# Designing a minibinder against a Listeria CBM-cenC protein

Our target is a CBM-cenC domain-containing protein from Listeria.

Here is its sequence: MKKKVSRSLMMGALATCVVLSPFTGPNSALSTPVQASTIVFNETFDGGLTGWSYTLASVGTVNGNKYIHLQAGQNSSIVPGSGIISDVGFIEKNISGVTNGKRYRVTFKASGVGNVSIDSSNYINVNTGSVNMANARTYTYEGVASKNVINVFALVYGSTMGIDDIKIEAL

And here is our starting minibinder: MVKFLKKTKEGFPVYEVEKNGTEKIVINLEDSEFIMFRPLNGKYWILVVFDKDKELVAQKELTDEEVEEFLSKF

The predicted pose of the binder on its target:
Amino acid sequence: MKKKVSRSLMMGALATCVVLSPFTGPNSALSTPVQASTIVFNETFDGGLTGWSYTLASVGTVNGNKYIHLQAGQNSSIVPGSGIISDVGFIEKNISGVTNGKRYRVTFKASGVGNVSIDSSNYINVNTGSVNMANARTYTYEGVASKNVINVFALVYGSTMGIDDIKIEAL
Amino acid sequence: MVKFLKKTKEGFPVYEVEKNGTEKIVINLEDSEFIMFRPLNGKYWILVVFDKDKELVAQKELTDEEVEEFLSKF
């Protein structure tokens, strides 16, 4: 296995989200505050997978809105001596425009069976059964960026998952 | 295409699988599964690790050299 590959840095710092909630003080929920945030990345997939690394991923549509459909065959290869191996599908992007040491919120909608990793350290299991993007759940991660990028990675392994509306907000 | 690469020190097989324009190396252990794969048109490998409950517990980008070093530990 001697092909040249890119010099990928390890993208995840352990998100040590020891919640030093700055919120033990007077800016509490008494005012029902709208927390100020700035959108630094907002992927709706209207342009498909442009700018993403991917395999076994395609554009789906629900109610006129595009999303990404990840589909990987289960038990798709038979190997001598170890049995059956499933396919792997993914999308991945390293999102710039973030600042090391600043706090961010990542949200996405997903439905089906798969996994999402934020910064190679936060692993979100998605298990809603069949894909139903009309009723996709919203998932949220908050953490402090350890680099000037945030890695977003979504994965299926012998399963199917839809994903959409990936947003990163500076807090 | 499937190619046997080696057995681990514990006797578990390691396979290389090429399918759908993707190259992957699979190590099935008793309580975990390690998959290193190279994305379509990608310049790097991705390692993912699943635990015994099929939940993702690690993800990491690897160079060719890091893949070789990782394999050498098995």

Every structure and binding change we discuss is predicted by computer, not measured in the lab.

## 1. R38H

We begin with R38H, and the verdict is sharply reduced predicted binding. The binder's R38, in strand 4, has no lasting contact with the target, yet with histidine there the binder cannot be placed reliably. The contacts don't tell us why. Our starting sequence remains the working design.

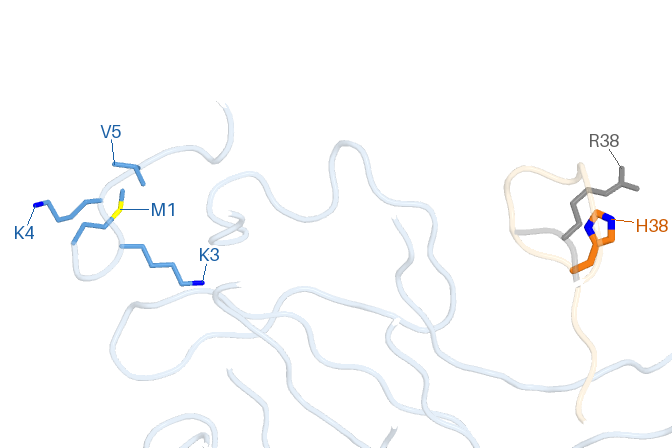
R38H, with the old side chain in gray, the new one in orange, and target residues M1, K3, K4 and V5 in blue. These views use one predicted model apiece and draw its polar contacts as dashes; some don't hold up in repeat predictions, and the text doesn't count them.

## 2. Y44T

Y44T behaves as a badly compromised binder in the prediction. The binder's loop tyrosine lies against target E92 and hydrogen-bonds to it, whereas threonine does neither, probably because it is too short. The binder also shifts, and its V2 and Y15 let go of target V79 and P80, respectively. We keep tyrosine.

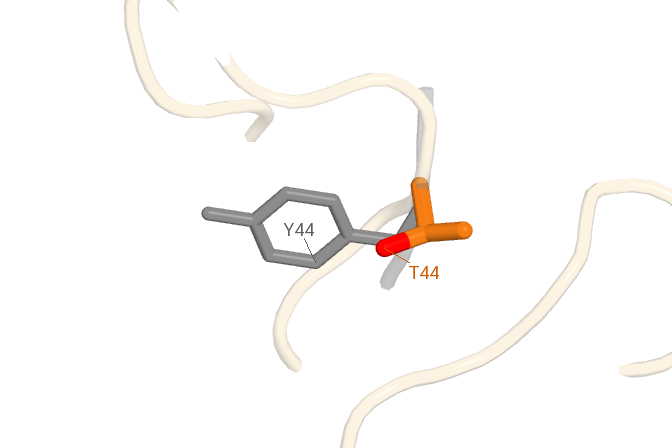
Y44T, with the old binder laid onto the new pose.

## 3. K24F and L40I

For K24F with L40I, the predicted effect on binding is strongly unfavorable. In strand 3, binder position 24 trades a hydrogen bond to the backbone of target S86 for hydrophobic contact with target V88. Loop position 40 engages nothing on the target either way. The pose moves, separating binder V48 from target L155 and breaking binder Q59's bond to target E92. We can't apportion the blame, and keep neither mutation.

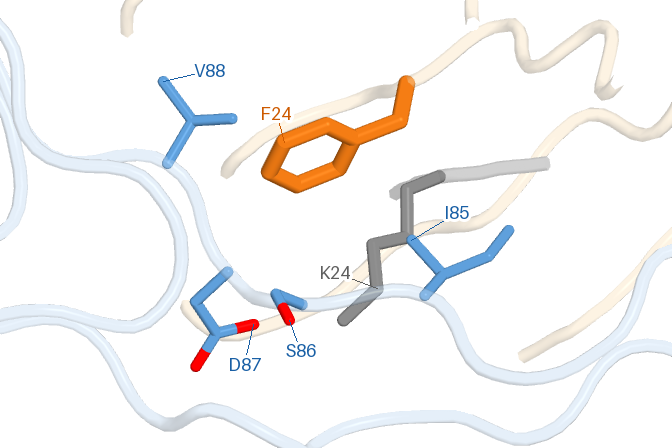
K24F with target residues I85, S86, D87 and V88.

## 4. K43N

Next we evaluate K43N, and the computed call is strongly unfavorable. Neither side chain at this loop position holds on to the target, so direct contacts offer no explanation. Still, the binder slides: its L40 and N41 meet target Y54 and S53, while contacts with target V79 and P80 are lost. Lysine stays.

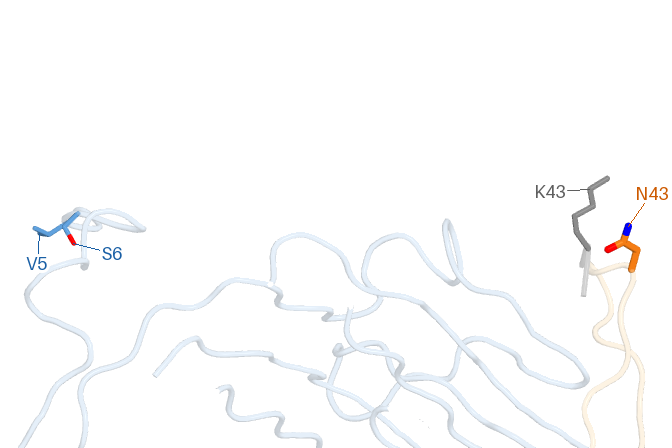
K43N with target residues V5 and S6.

## 5. E61Y

In the E61Y design, predicted recognition of the target is much poorer. Binder E61, in strand 6, puts a negative charge near target E92, and tyrosine replaces that repulsion with a hydrogen bond. That sounds attractive, but the binder adopts a different pose, perhaps because the long aromatic side chain fits the original one poorly. We leave this mutation behind.

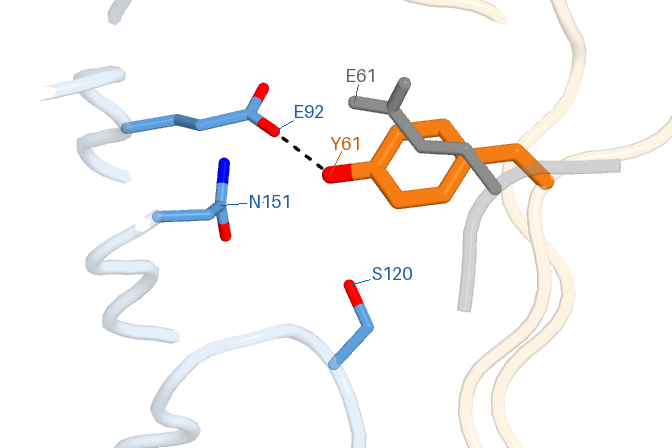
E61Y with target E92, S120 and N151, the old binder superimposed on the new pose.

## 6. W45M

The verdict on W45M is reduced predicted binding. The binder's tryptophan, in strand 5, has no regular partner on the target, and methionine only grazes target S82, I84 and I85. As the pose shifts, binder E55 meets target N125, but contacts with target V79 and P80 go. We retain tryptophan, which may support the binder's own fold.

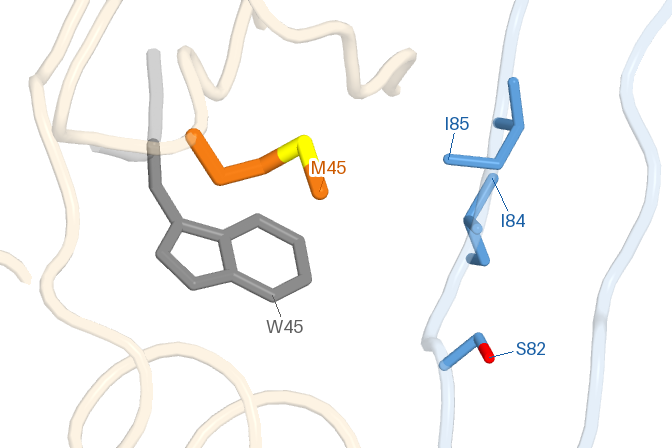
W45M with target S82, I84 and I85, the old binder laid over the new pose.

## 7. F37I

F37I is modelled as a severely compromised binder. From strand 4, the binder's phenylalanine rests on a hydrophobic patch of target V88, F90, F153 and L155. With isoleucine, no dependable arrangement emerges. A smaller, branched side chain probably cannot cover this surface as a flat ring does, so F37 stays.

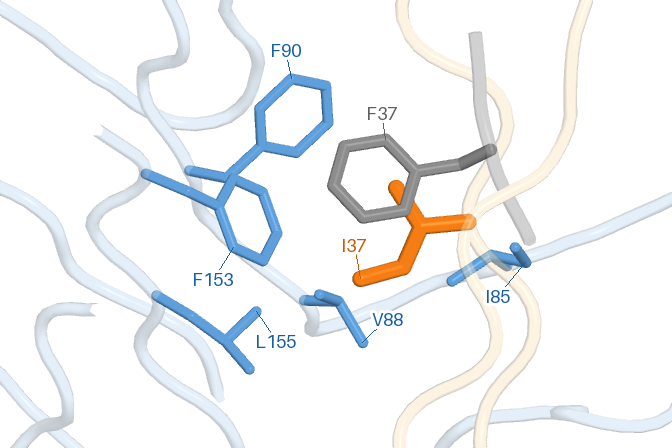
F37I with target residues I85, V88, F90, F153 and L155.

## 8. Y15E and K43E

Taken together, Y15E and K43E have an unfavorable effect on predicted binding. Binder Y15, in strand 2, nestles against the target's loop at V79, P80 and S82 and hydrogen-bonds to the P80 backbone. Glutamate loses all of this, while binder position 43 remains unengaged. Binder K19 and K24 also lose bonds to the target's backbone. Removing the ring is a plausible cause, though it isn't tested alone. We drop both.

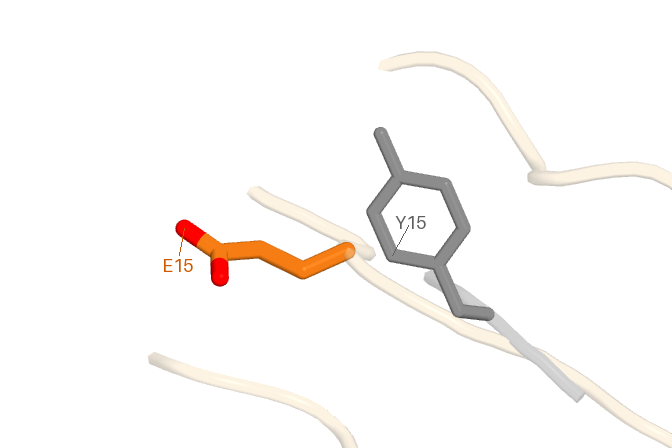
Y15E, with the old binder superimposed on the new pose.

## 9. K60I and D64A

When we evaluate K60I with D64A, the call on predicted binding is strongly unfavorable. Neither binder K60, in strand 6, nor D64, in the helix, contacts the target consistently, yet making both nonpolar leaves the complex uncertain. The contacts leave this unexplained, and the working design stands.

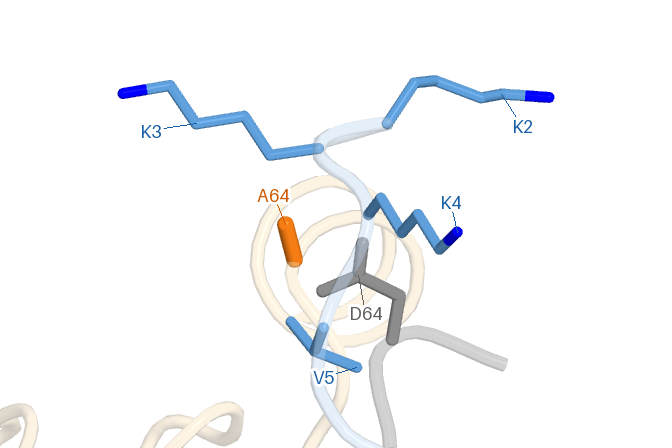
D64A with target K2, K3, K4 and V5, the variant laid onto the earlier design's pose.

## 10. P39I and L62F

With P39I and L62F, modelled recognition is poorer. In binder strand 4, isoleucine keeps proline's contact with target F90 and adds target E92. In strand 6, F62 reaches target L14, where leucine had no partner. But the binder moves, and despite other gains its I46 leaves target F90 and its T22 loses a hydrogen bond to target T55. New contacts need not repay lost ones, and we discard the pair.

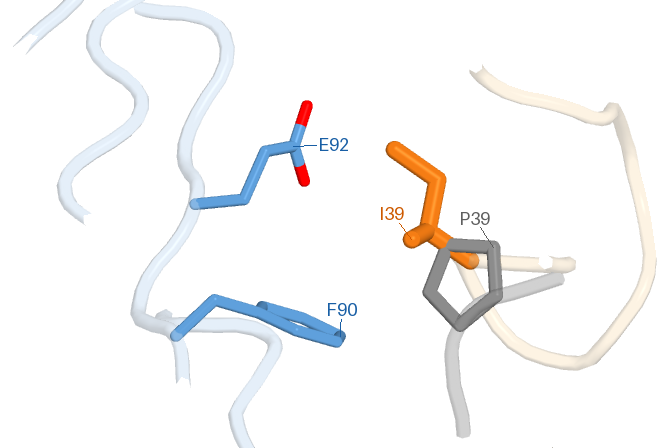
P39I with target F90 and E92, the old binder laid onto the new pose.

## 11. Y44V and W45L

For Y44V with W45L, the verdict is greatly reduced predicted binding. Valine cannot reproduce binder Y44's hydrogen bond to target E92, and leucine shrinks a neighbor that had no stable target contact. No trustworthy pose results. Both positions have also suffered from single substitutions, so either could contribute. We keep both aromatics.

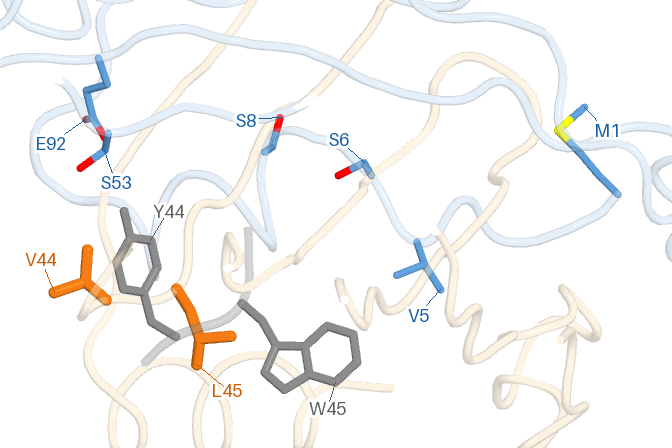
Y44V and W45L with target residues including S6, S53 and E92.

## 12. E23D and L56I

The design carrying E23D and L56I behaves as a weaker binder in the prediction. Binder position 23, in strand 3, is unengaged before and after. The binder's loop residue L56 touches target N115, Y123 and L155, whereas isoleucine, in a different pose, keeps only the first two. Branching nearer the backbone may matter, but the mutations aren't separated. Neither goes forward.

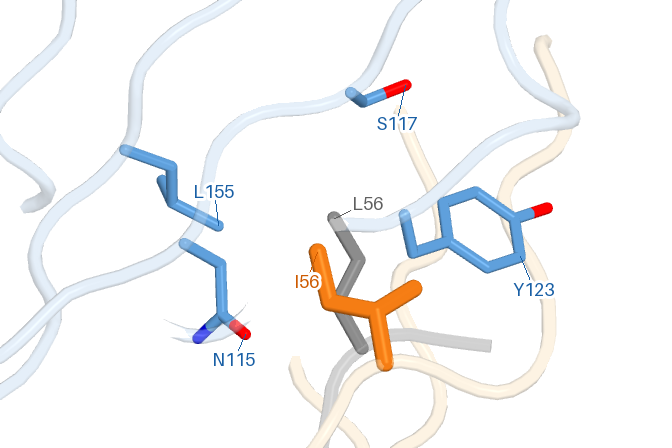
L56I with target residues N115, S117, Y123 and L155.

## 13. E33D and Q59N

The computed effect of E33D with Q59N on binding is strongly unfavorable. Binder E33, in strand 4, leans on and hydrogen-bonds to target Y157. Binder Q59, in strand 6, hydrogen-bonds to target E92, S117 and S120 and rests against target F153. Each mutation keeps the functional group but removes a carbon, and the binder no longer settles convincingly. Lost reach at either position could explain that, and we adopt neither.

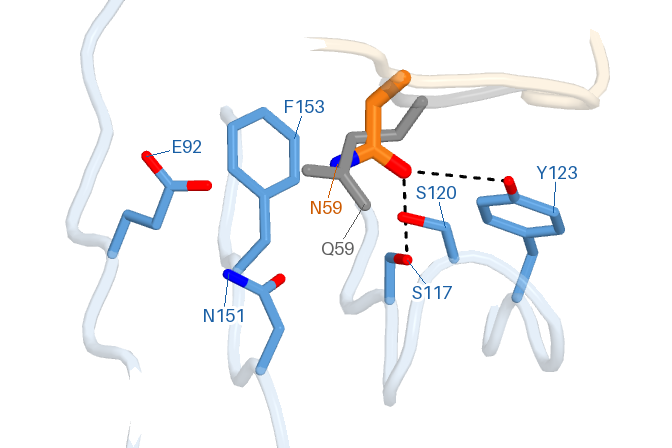
Q59N with target residues E92, S117, S120, Y123, N151 and F153.

## 14. R38E and Y44R

We evaluate R38E with Y44R, and the predicted call is unfavorable. Binder position 38 still has no target partner, while R44 replaces tyrosine's packing and hydrogen bond with a salt bridge to target E92. The pose is different, however, and pairing opposite charges is apparently not enough in this combination. The working design is unchanged.

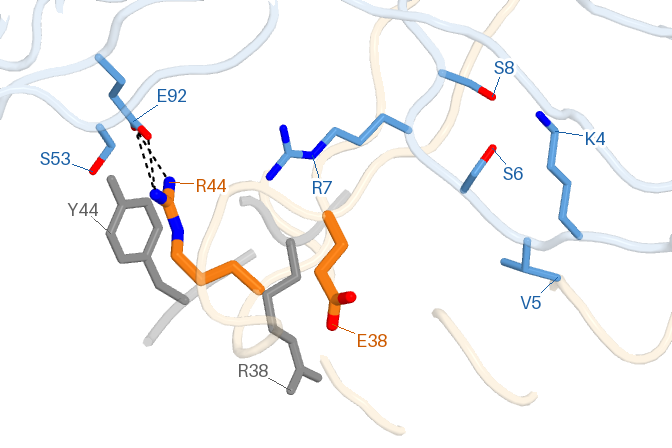
Y44R and R38E with target residues including R7, S53 and E92.

## 15. E33T and E61H

In the design with E33T and E61H, predicted recognition is better. Binder T33 gives up glutamate's contacts with target Y157, while H61 replaces the repulsion at target E92 with a hydrogen bond. As the pose shifts, binder E55 meets target N125 and the backbone of binder L56 bonds to target N115, although binder Q59 loses its bond to E92.

Relieving the repulsion may help, but remember that tyrosine does so too and fares badly. Histidine's smaller size could matter, as could T33. We carry both mutations forward as the new working design.

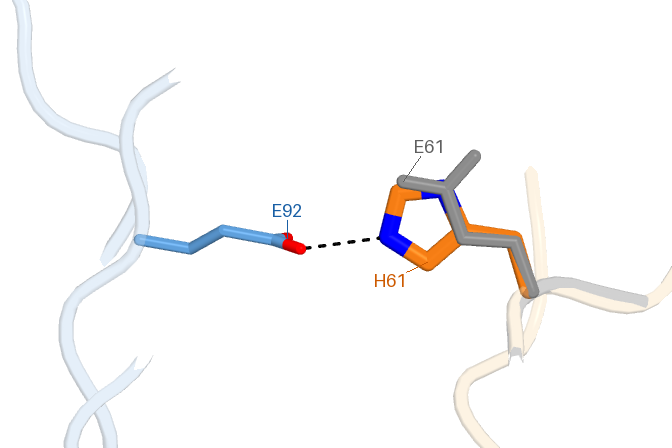
E61H with target E92, the old binder laid over the new pose.

## 16. Q59H

The verdict on Q59H is essentially unchanged predicted binding against our updated working design. The binder's histidine exchanges glutamine's hydrogen bonds to target S117 and S120 for bonds to target Y123 and N151. It preserves the backbone bond to Y123 and the packing against target S120 and F153. This looks like an even trade, so we stay with glutamine.

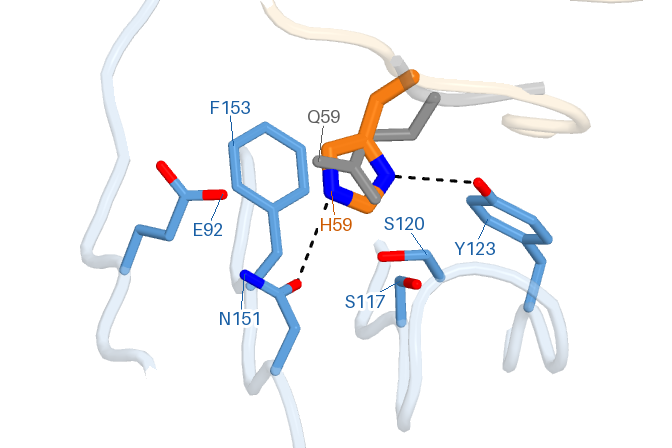
Q59H with target residues E92, S117, S120, Y123, N151 and F153.

## 17. F50L

F50L behaves as an improved binder in the prediction. In strand 5, the binder's phenylalanine touches target L155 and Y157, while leucine keeps only Y157. The pose shifts, and binder I35 and L56 lose target V88 and L155, respectively, but the backbone of binder K54 gains a hydrogen bond to target N115. Perhaps the smaller side chain lets the neighboring loop settle closer. We keep this mutation.

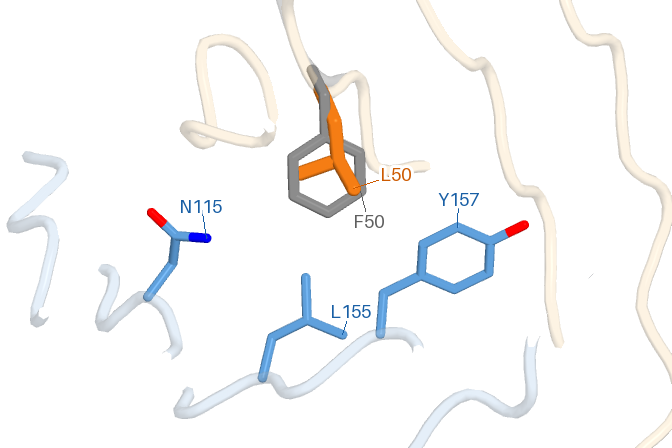
F50L with target residues N115, L155 and Y157.

## What this target wants

Our best design combines E33T, E61H and F50L. It has a confidently modelled interface and far better predicted binding than the start.

Here is its sequence: MVKFLKKTKEGFPVYEVEKNGTEKIVINLEDSTFIMFRPLNGKYWILVVLDKDKELVAQKHLTDEEVEEFLSKF

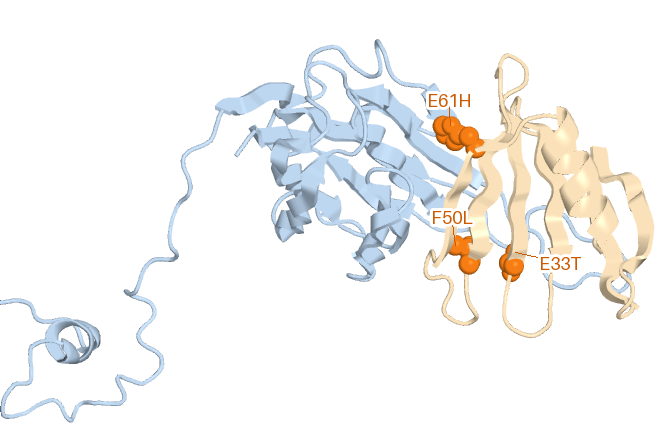
The final complex, with the target in pale blue, the binder in pale orange and the mutated side chains as orange spheres.

So what do we take away? The predictions favor a hydrophobic strand surface, with the binder's aromatic F37, supported by P39, I46 and V48, covering target V88, F90, F153 and L155. At its edge, beside target Y157, they prefer leucine to phenylalanine at binder position 50. They also favor keeping binder Y15 against the target's V79 to S82 loop, and binder L56 against target N115 and Y123.

Around that center, they favor polar side chains with suitable reach. Binder Y44 and H61, the latter tested only alongside T33, hydrogen-bond to target E92. Binder K24 bonds to the backbone of target S86, and either glutamine or histidine serves at binder position 59.

They discourage replacing the binder's rings at 37, 44 and 45, putting tyrosine at 61, or shortening 33 and 59 together. And they caution us against treating binder residues such as R38 and K43 as free to change simply because they make no lasting contact with the target.